How does a small helical protein grip a surface where greasy side chains lie among polar groups and open backbone? The site considered here, on gamma-glutamyltranspeptidase 3 from Pseudomonadota, is built largely of strands and loops, and covering it means displacing water from both kinds of surface. All structures and effects on binding below are computational judgments from predicted interfaces, not measurements.

The target: MAPTIVMEDGAPVLVIGSPGGSRIIGYVAQAIIAHLDWGMDVQQAVSMPHLVNRFGTYDLEEGTSAEGLAEQLTLLGFEVNTRGLNSGLHAISIGQQLKGGADPRREGIALGE

The starting binder: SHWMNEVSALIQILINLFEQAKRAGDHESHRLARNVIKEIIIRLPMLLSRTEDPRDRRMIEDNISALKDALAND

Folding the sequences together gives this model.
């Protein structure tokens, strides 16, 4: 799967990707916005609770603060589905220094070494 | 570390993209990947100088070598 490369003023500023299905597009987009538009550290950005709208249904990541949005989204007319939303986000932020982000949802795999 | 493992995986994906674009004659993708690789190579020595864990240091050194090899075969 090809990573997403974000360019700013002709230079790459962020490389980000994840294995997985169609929901990954939403997770990647959220992380990009959080890091580049909201100024979140890249590790914080890839660690955010997942929520994604798929054709009028919001999937909210079970076990996270995203669950708290269920009533508000329902009142706005969305269907809401609280479920496990796994990912393997990985990111390199390219500024004056490199900073890495690694999805905490996969943390245990790396620690086994 | 977990984040160093994931950074290394992403670097390998970038190298694969670079090599695949070269083989396919996809000049736009090839040039983009080359530019990203160059920007990472410039900065990896600084990351290495700030990294104390021996396992992470070896991974950074391996990544530097892999990226340089990819560019040298261009």
């Amino acid at each position: 799967m090809a990573p997403t490369i974000v360019m700013e003023d002709g230079a790459p500023v962020l490389v980000i990707g994840s294995p997985g299905g169609s929901r990954i597009i939403g997770y990647v987009a959220q992380a990009i916005i959080a890091h580049l538009d909201w100024g979140m550290d890249v590790q914080q950005a890839v660690s955010m609770p997942h929520l994604v709208n798929r054709f009028g249904t919001y999937d909210l990541e079970e076990g996270t603060s995203a669950e708290g949005l269920a009533e508000q989204l329902t009142l706005l007319g969305f269907e809401v589905n609280t479920r496990g939303l796994n990912s393997g986000l990985h990111a390199i932020s390219i500024g004056q220094q490199l900073k890495g982000g690694a999805d905490p949802r996969r943390e245990g795999i790396a620690l086994g070494e | 570390s977990h984040w160093m493992n994931e950074v290394s995986a992403l670097i390998q994906i970038l190298i694969n993209l670079f090599e695949q674009a070269k083989r396919a004659g996809d000049h736009e993708s090839h040039r983009l990947a080359r530019n990203v690789i160059k920007e990472i190579i410039i900065r990896l020595p600084m990351l290495l100088s700030r990294t104390e864990d021996p396992r992470d240091r070896r991974m950074i050194e391996d990544n530097i070598s892999a990226l340089k090899d990819a560019l040298a075969n261009d």

The binder meets the site with two helices. Each mutant is compared with the reference, the best design so far.

What happens when the binder's Ile13 goes to Asn and its Arg50 to Met? The pair is predicted to be neutral, and the reference stands. Ile13 rests on the target's Pro3, which Asn only grazes, and Met gives up Arg50's hydrogen bond to the target's Gln97. New contacts, including binder Leu17 against Pro3, may compensate.

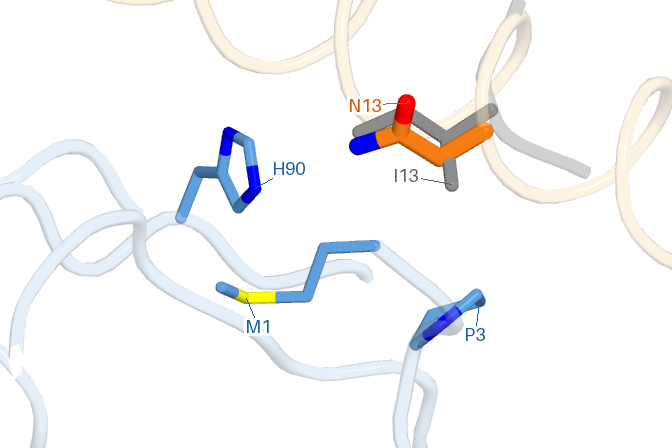
Ile13 to Asn, with the old side chain gray, the new one orange, and the target's Met1, Pro3 and His90 blue. These views use one predicted model apiece and draw its polar contacts as dashes; the description keeps to bonds found in a majority of the models.

How does Glu6 to Gln, in the first helix, fare? It is predicted to bind worse. Glu6 hydrogen-bonds to the target's His90 and lies against Ala102, whereas the mutant cannot be placed reliably. Gln is nearly the same shape, so the charged carboxylate is probably the better partner for the histidine.

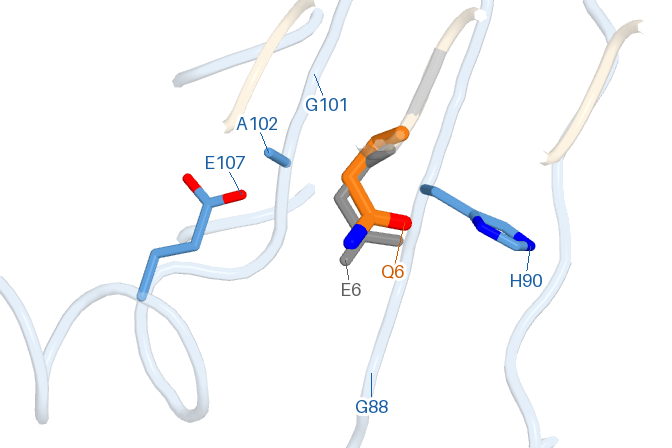
Glu6 to Gln near the target's His90, Ala102 and Glu107.

What about Leu17 to Asp, farther along that helix? The calculation disfavors it and leaves the binding mode uncertain. Leu17 has no consistent target contact in the reference, so lost contacts do not explain this. Asp may weaken the helix or sit poorly near nonpolar surface.

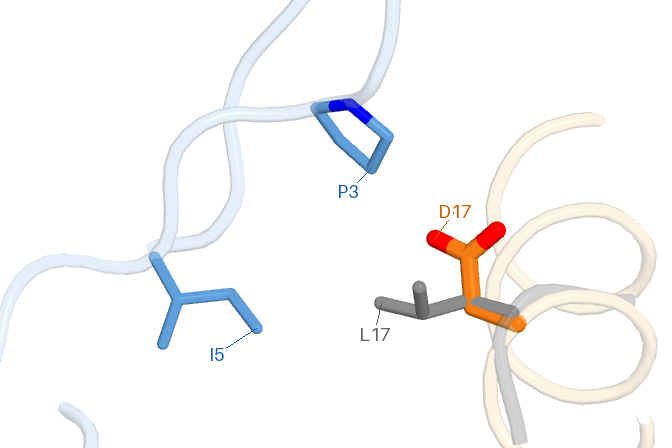
Leu17 to Asp near the target's Pro3 and Ile5.

Suppose Leu14 goes to Met and Leu44 to Lys, one change in each helix? The modelled interface deteriorates sharply, with no dependable arrangement left. These leucines cover the target's Val15 and Leu98, respectively. A charge against Leu98 is a plausible cost, but the two changes cannot be separated.

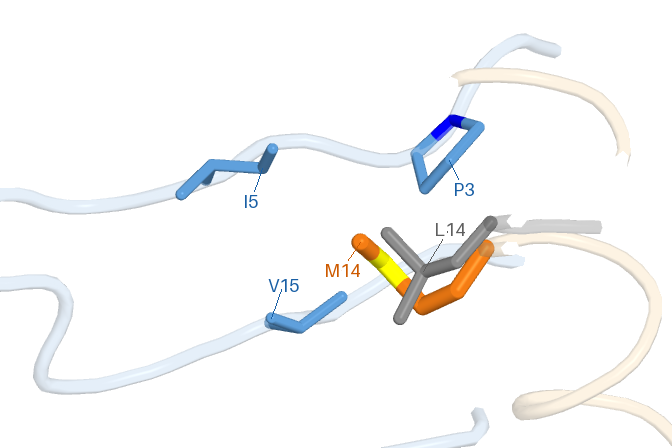
Leu14 to Met near the target's Pro3, Ile5 and Val15.

What does Leu10 to Glu do in the first helix? It is expected to reduce affinity greatly. Leu10 nestles among the target's Val15, His90, Ala91 and Ile92, and the mutant finds no convincing fit. A carboxylate would presumably shed its water in this mostly nonpolar patch for little return.

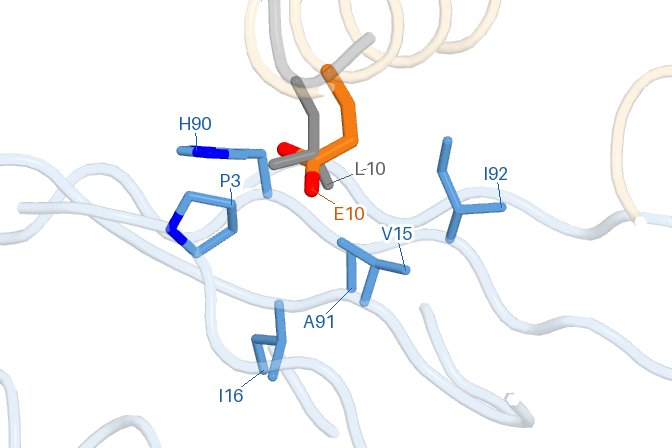
Leu10 to Glu among the target's Val15, His90, Ala91 and Ile92.

How do Trp3 to Gln and Asn35 to Asp act together? The mutant is predicted to bind better and becomes the reference. Trp3 simply leans on the target's Gly100, while Gln also hydrogen-bonds to its backbone. Asp35 brushes the target's Pro12, where Asn had no lasting contact. The new bond may help, though neither change is tested alone.

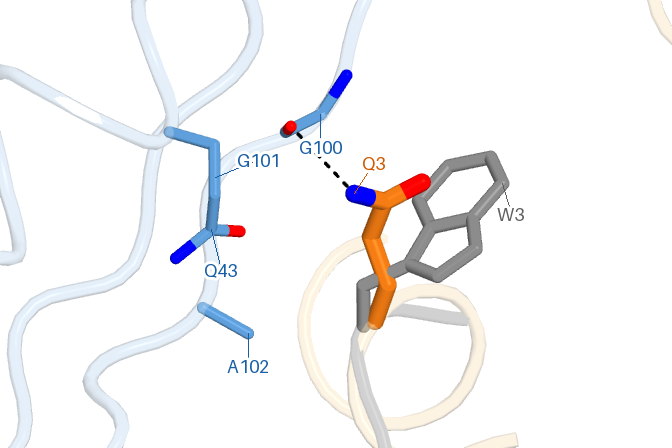
Trp3 to Gln beside the target's Gln43, Gly100 and Ala102.

What follows from Val36 to Ala, in the second helix? The modelled interface improves, and this change is carried forward. Val36 touches the target's Ile5 and Pro12; Ala retains Pro12. The binder's Leu17, Asp35 and Ile40 gain packing on Pro3, Pro12 and Ile94, respectively, while its Leu14 and Leu32 lose Val15 and Ile5. The smaller, helix-friendly residue may let the binder settle differently.

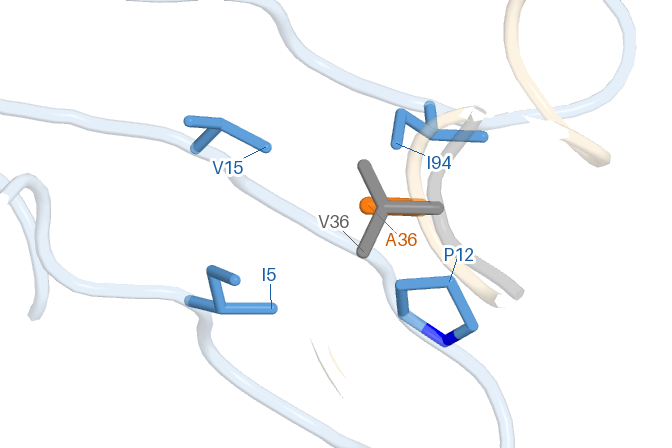
Val36 to Ala near the target's Ile5, Pro12 and Ile94.

What if Gln3 returns to Trp while Val7 goes to Thr? The pair is predicted to be deleterious and is dropped. In the current reference, Gln3 hydrogen-bonds to the target's Gln43 as well as the Gly100 backbone, and Trp keeps only the backbone bond. Thr7 still meets the target's Ile92, but with a hydroxyl replacing a methyl. Either difference could be responsible.

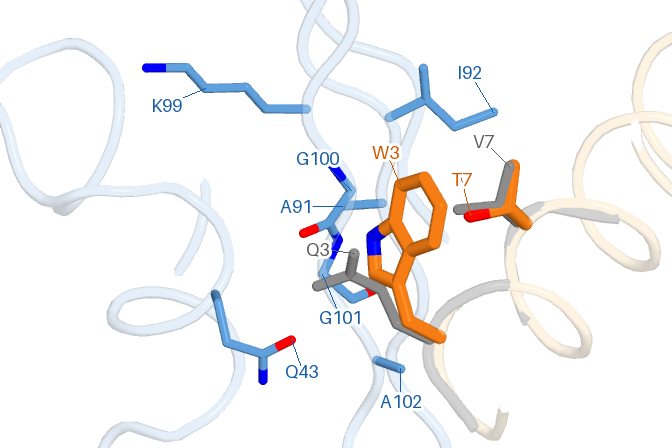
Gln3 to Trp and Val7 to Thr, with the target's Gln43, Ile92 and Gly100.

Where do Glu6 to Asn and Arg43 to Tyr lead? This mutant is predicted to bind far worse, and its position on the target is unclear. Asn is shorter than the Glu that bonds to His90, and uncharged. The binder's Arg43 lies along the target's Ile94 and Leu98 and hydrogen-bonds to the Gly95 backbone, a reach that a rigid ring may not reproduce. The loss could come from either or both.

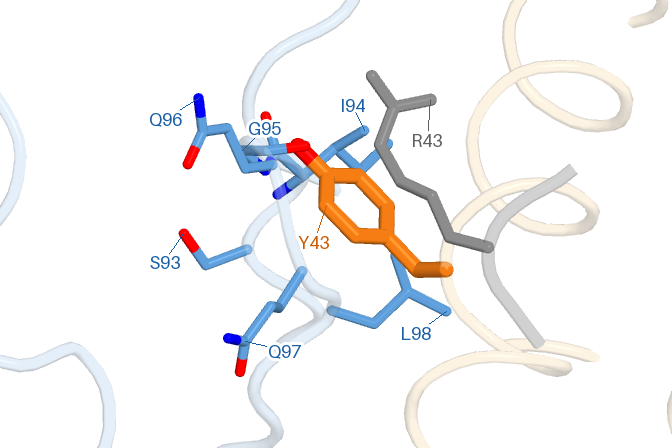
Arg43 to Tyr, overlaid on the earlier design's pose, near the target's Ile94, Gly95 and Leu98.

How does the binder respond to Leu10 to His? The calculation strongly disfavors it and yields no trustworthy complex. As with Glu, a polar group replaces the leucine seated among the target's Val15, His90, Ala91 and Ile92. Since His is usually uncharged, the patch appears to want nonpolar character and a matching shape.

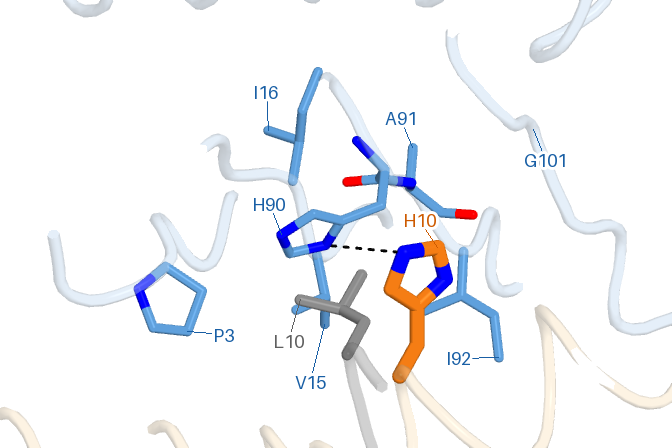
Leu10 to His among the target's Val15, His90, Ala91 and Ile92.

And Glu6 to Val combined with Leu44 to Phe? A large drop in affinity is expected, and the model cannot settle on a placement. Val has no side-chain group to bond with the target's His90, and Phe may crowd Leu98. The result fits the earlier changes at position 6 without isolating either effect.

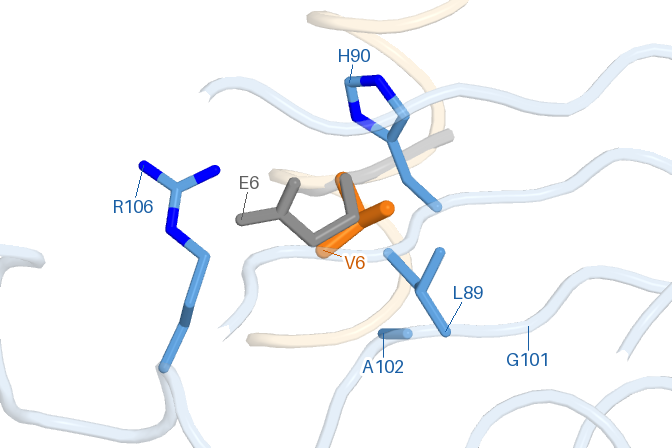
Glu6 to Val, overlaid on the earlier design's pose, near the target's His90 and Ala102.

What comes of Glu39 to Val with Leu44 to Met, both in the second helix? The modelled interface deteriorates badly, and its geometry becomes doubtful. Glu39 lies against the target's Pro12, and Leu44 against Leu98. Val is less suited to helices and Met is more flexible than Leu, but the contacts do not reveal which matters.

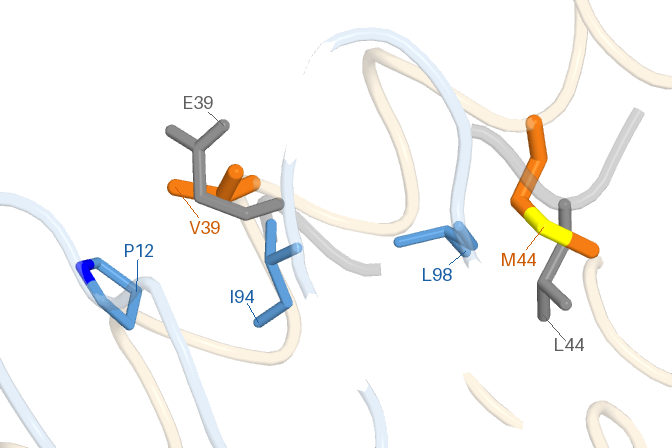
Glu39 to Val and Leu44 to Met, with the target's Pro12, Ile94 and Leu98.

What is the effect of Ile11 to Ala, in the first helix? It is predicted to be highly deleterious. In the reference, Ile11 presses on the target's Ile92, whereas the mutant has no well-defined docking. A lone methyl probably leaves a gap there, and may also loosen the binder's own core.

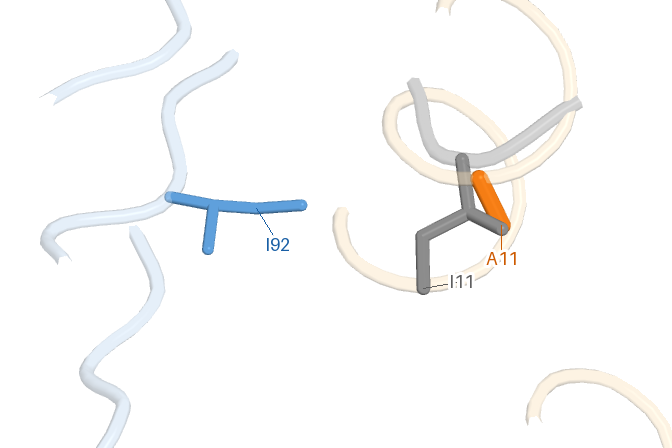
Ile11 to Ala, overlaid on the earlier design's pose, beside the target's Ile92.

How does Leu32 to Thr play out in the second helix? It is expected to enhance affinity, and the mutant takes over as the reference. Leu32 touches the target's Met7, while Thr touches Ile5 instead. The binder's Arg43 adds packing on Gly95, and Glu6 loses packing on His90 but keeps its hydrogen bond. A shorter side chain may fit this edge more comfortably.

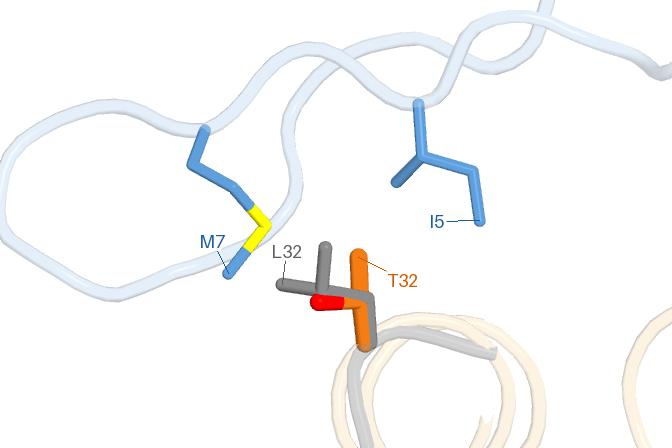
Leu32 to Thr beside the target's Ile5 and Met7.

What about Gln3 to Tyr, near the binder's N terminus? This mutant is predicted to bind worse. Tyr preserves the packing and backbone bond at the target's Gly100 but loses the bond to Gln43, and the binder's Arg43 stops packing on Gly95. Trp also lacks the Gln43 bond, which suggests that a slender amide serves this spot better than an aromatic ring.

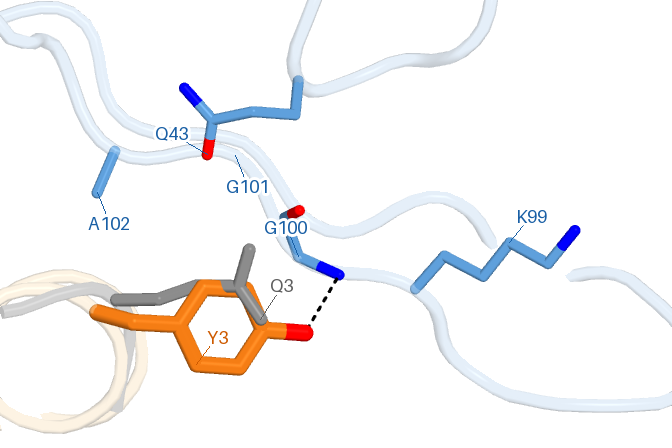
Gln3 to Tyr beside the target's Gln43 and Gly100.

What happens with Ile40 to Val, in the second helix? The calculation disfavors it heavily and offers no credible bound arrangement. Ile40 spans the target's Ile92, Ile94 and Leu98. Val is just one carbon smaller, so filling this hydrophobic cluster seems to take the full length of Ile.

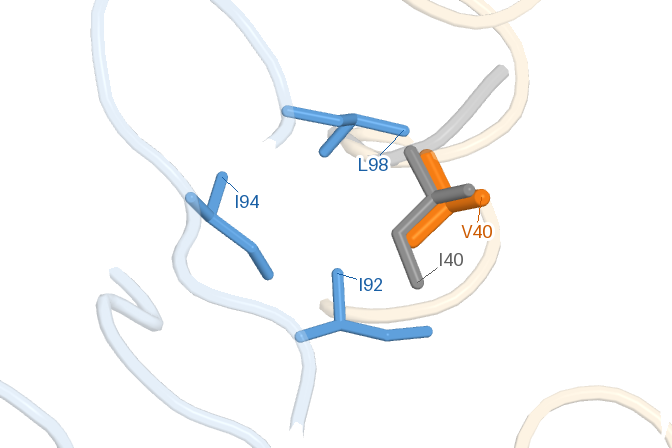
Ile40 to Val among the target's Ile92, Ile94 and Leu98.

The best design overall carries Trp3 to Gln, Leu32 to Thr, Asn35 to Asp and Val36 to Ala. It is predicted to bind far better than the start, with a confidently modelled interface.

Its sequence: SHQMNEVSALIQILINLFEQAKRAGDHESHRTARDAIKEIIIRLPMLLSRTEDPRDRRMIEDNISALKDALAND

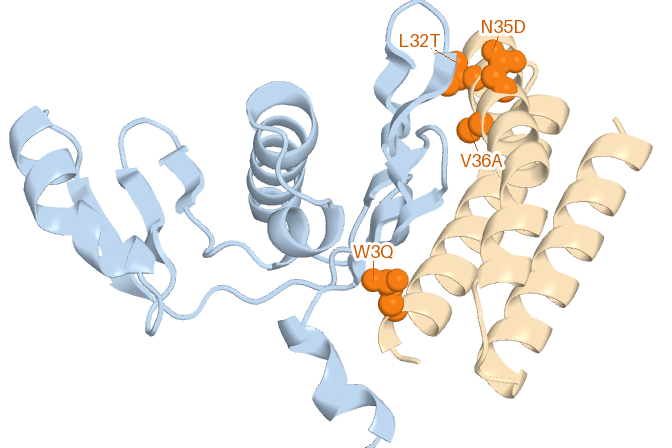
The final complex, with the target pale blue, the binder pale orange, and side chains that differ from the start as orange spheres.

What, then, does this target want? The predictions favor a well-filled nonpolar center: binder Leu10 against the target's Val15, His90, Ala91 and Ile92, Ile11 against Ile92, and Ile40 across Ile92, Ile94 and Leu98. They also support keeping Leu44 on Leu98 and Arg43 at the Gly95 backbone, although these are altered only in pairs.

Around that center, the predictions favor specific polar partners, with binder Glu6 for the target's His90 and Gln3 for its Gln43 and Gly100 backbone. Toward the target's Ile5 and Pro12, they prefer compact side chains, Thr32 and Ala36. They argue against polar residues at binder position 10, smaller ones at 11 or 40, removing the carboxylate at 6, aromatic rings at 3, and Asp at 17.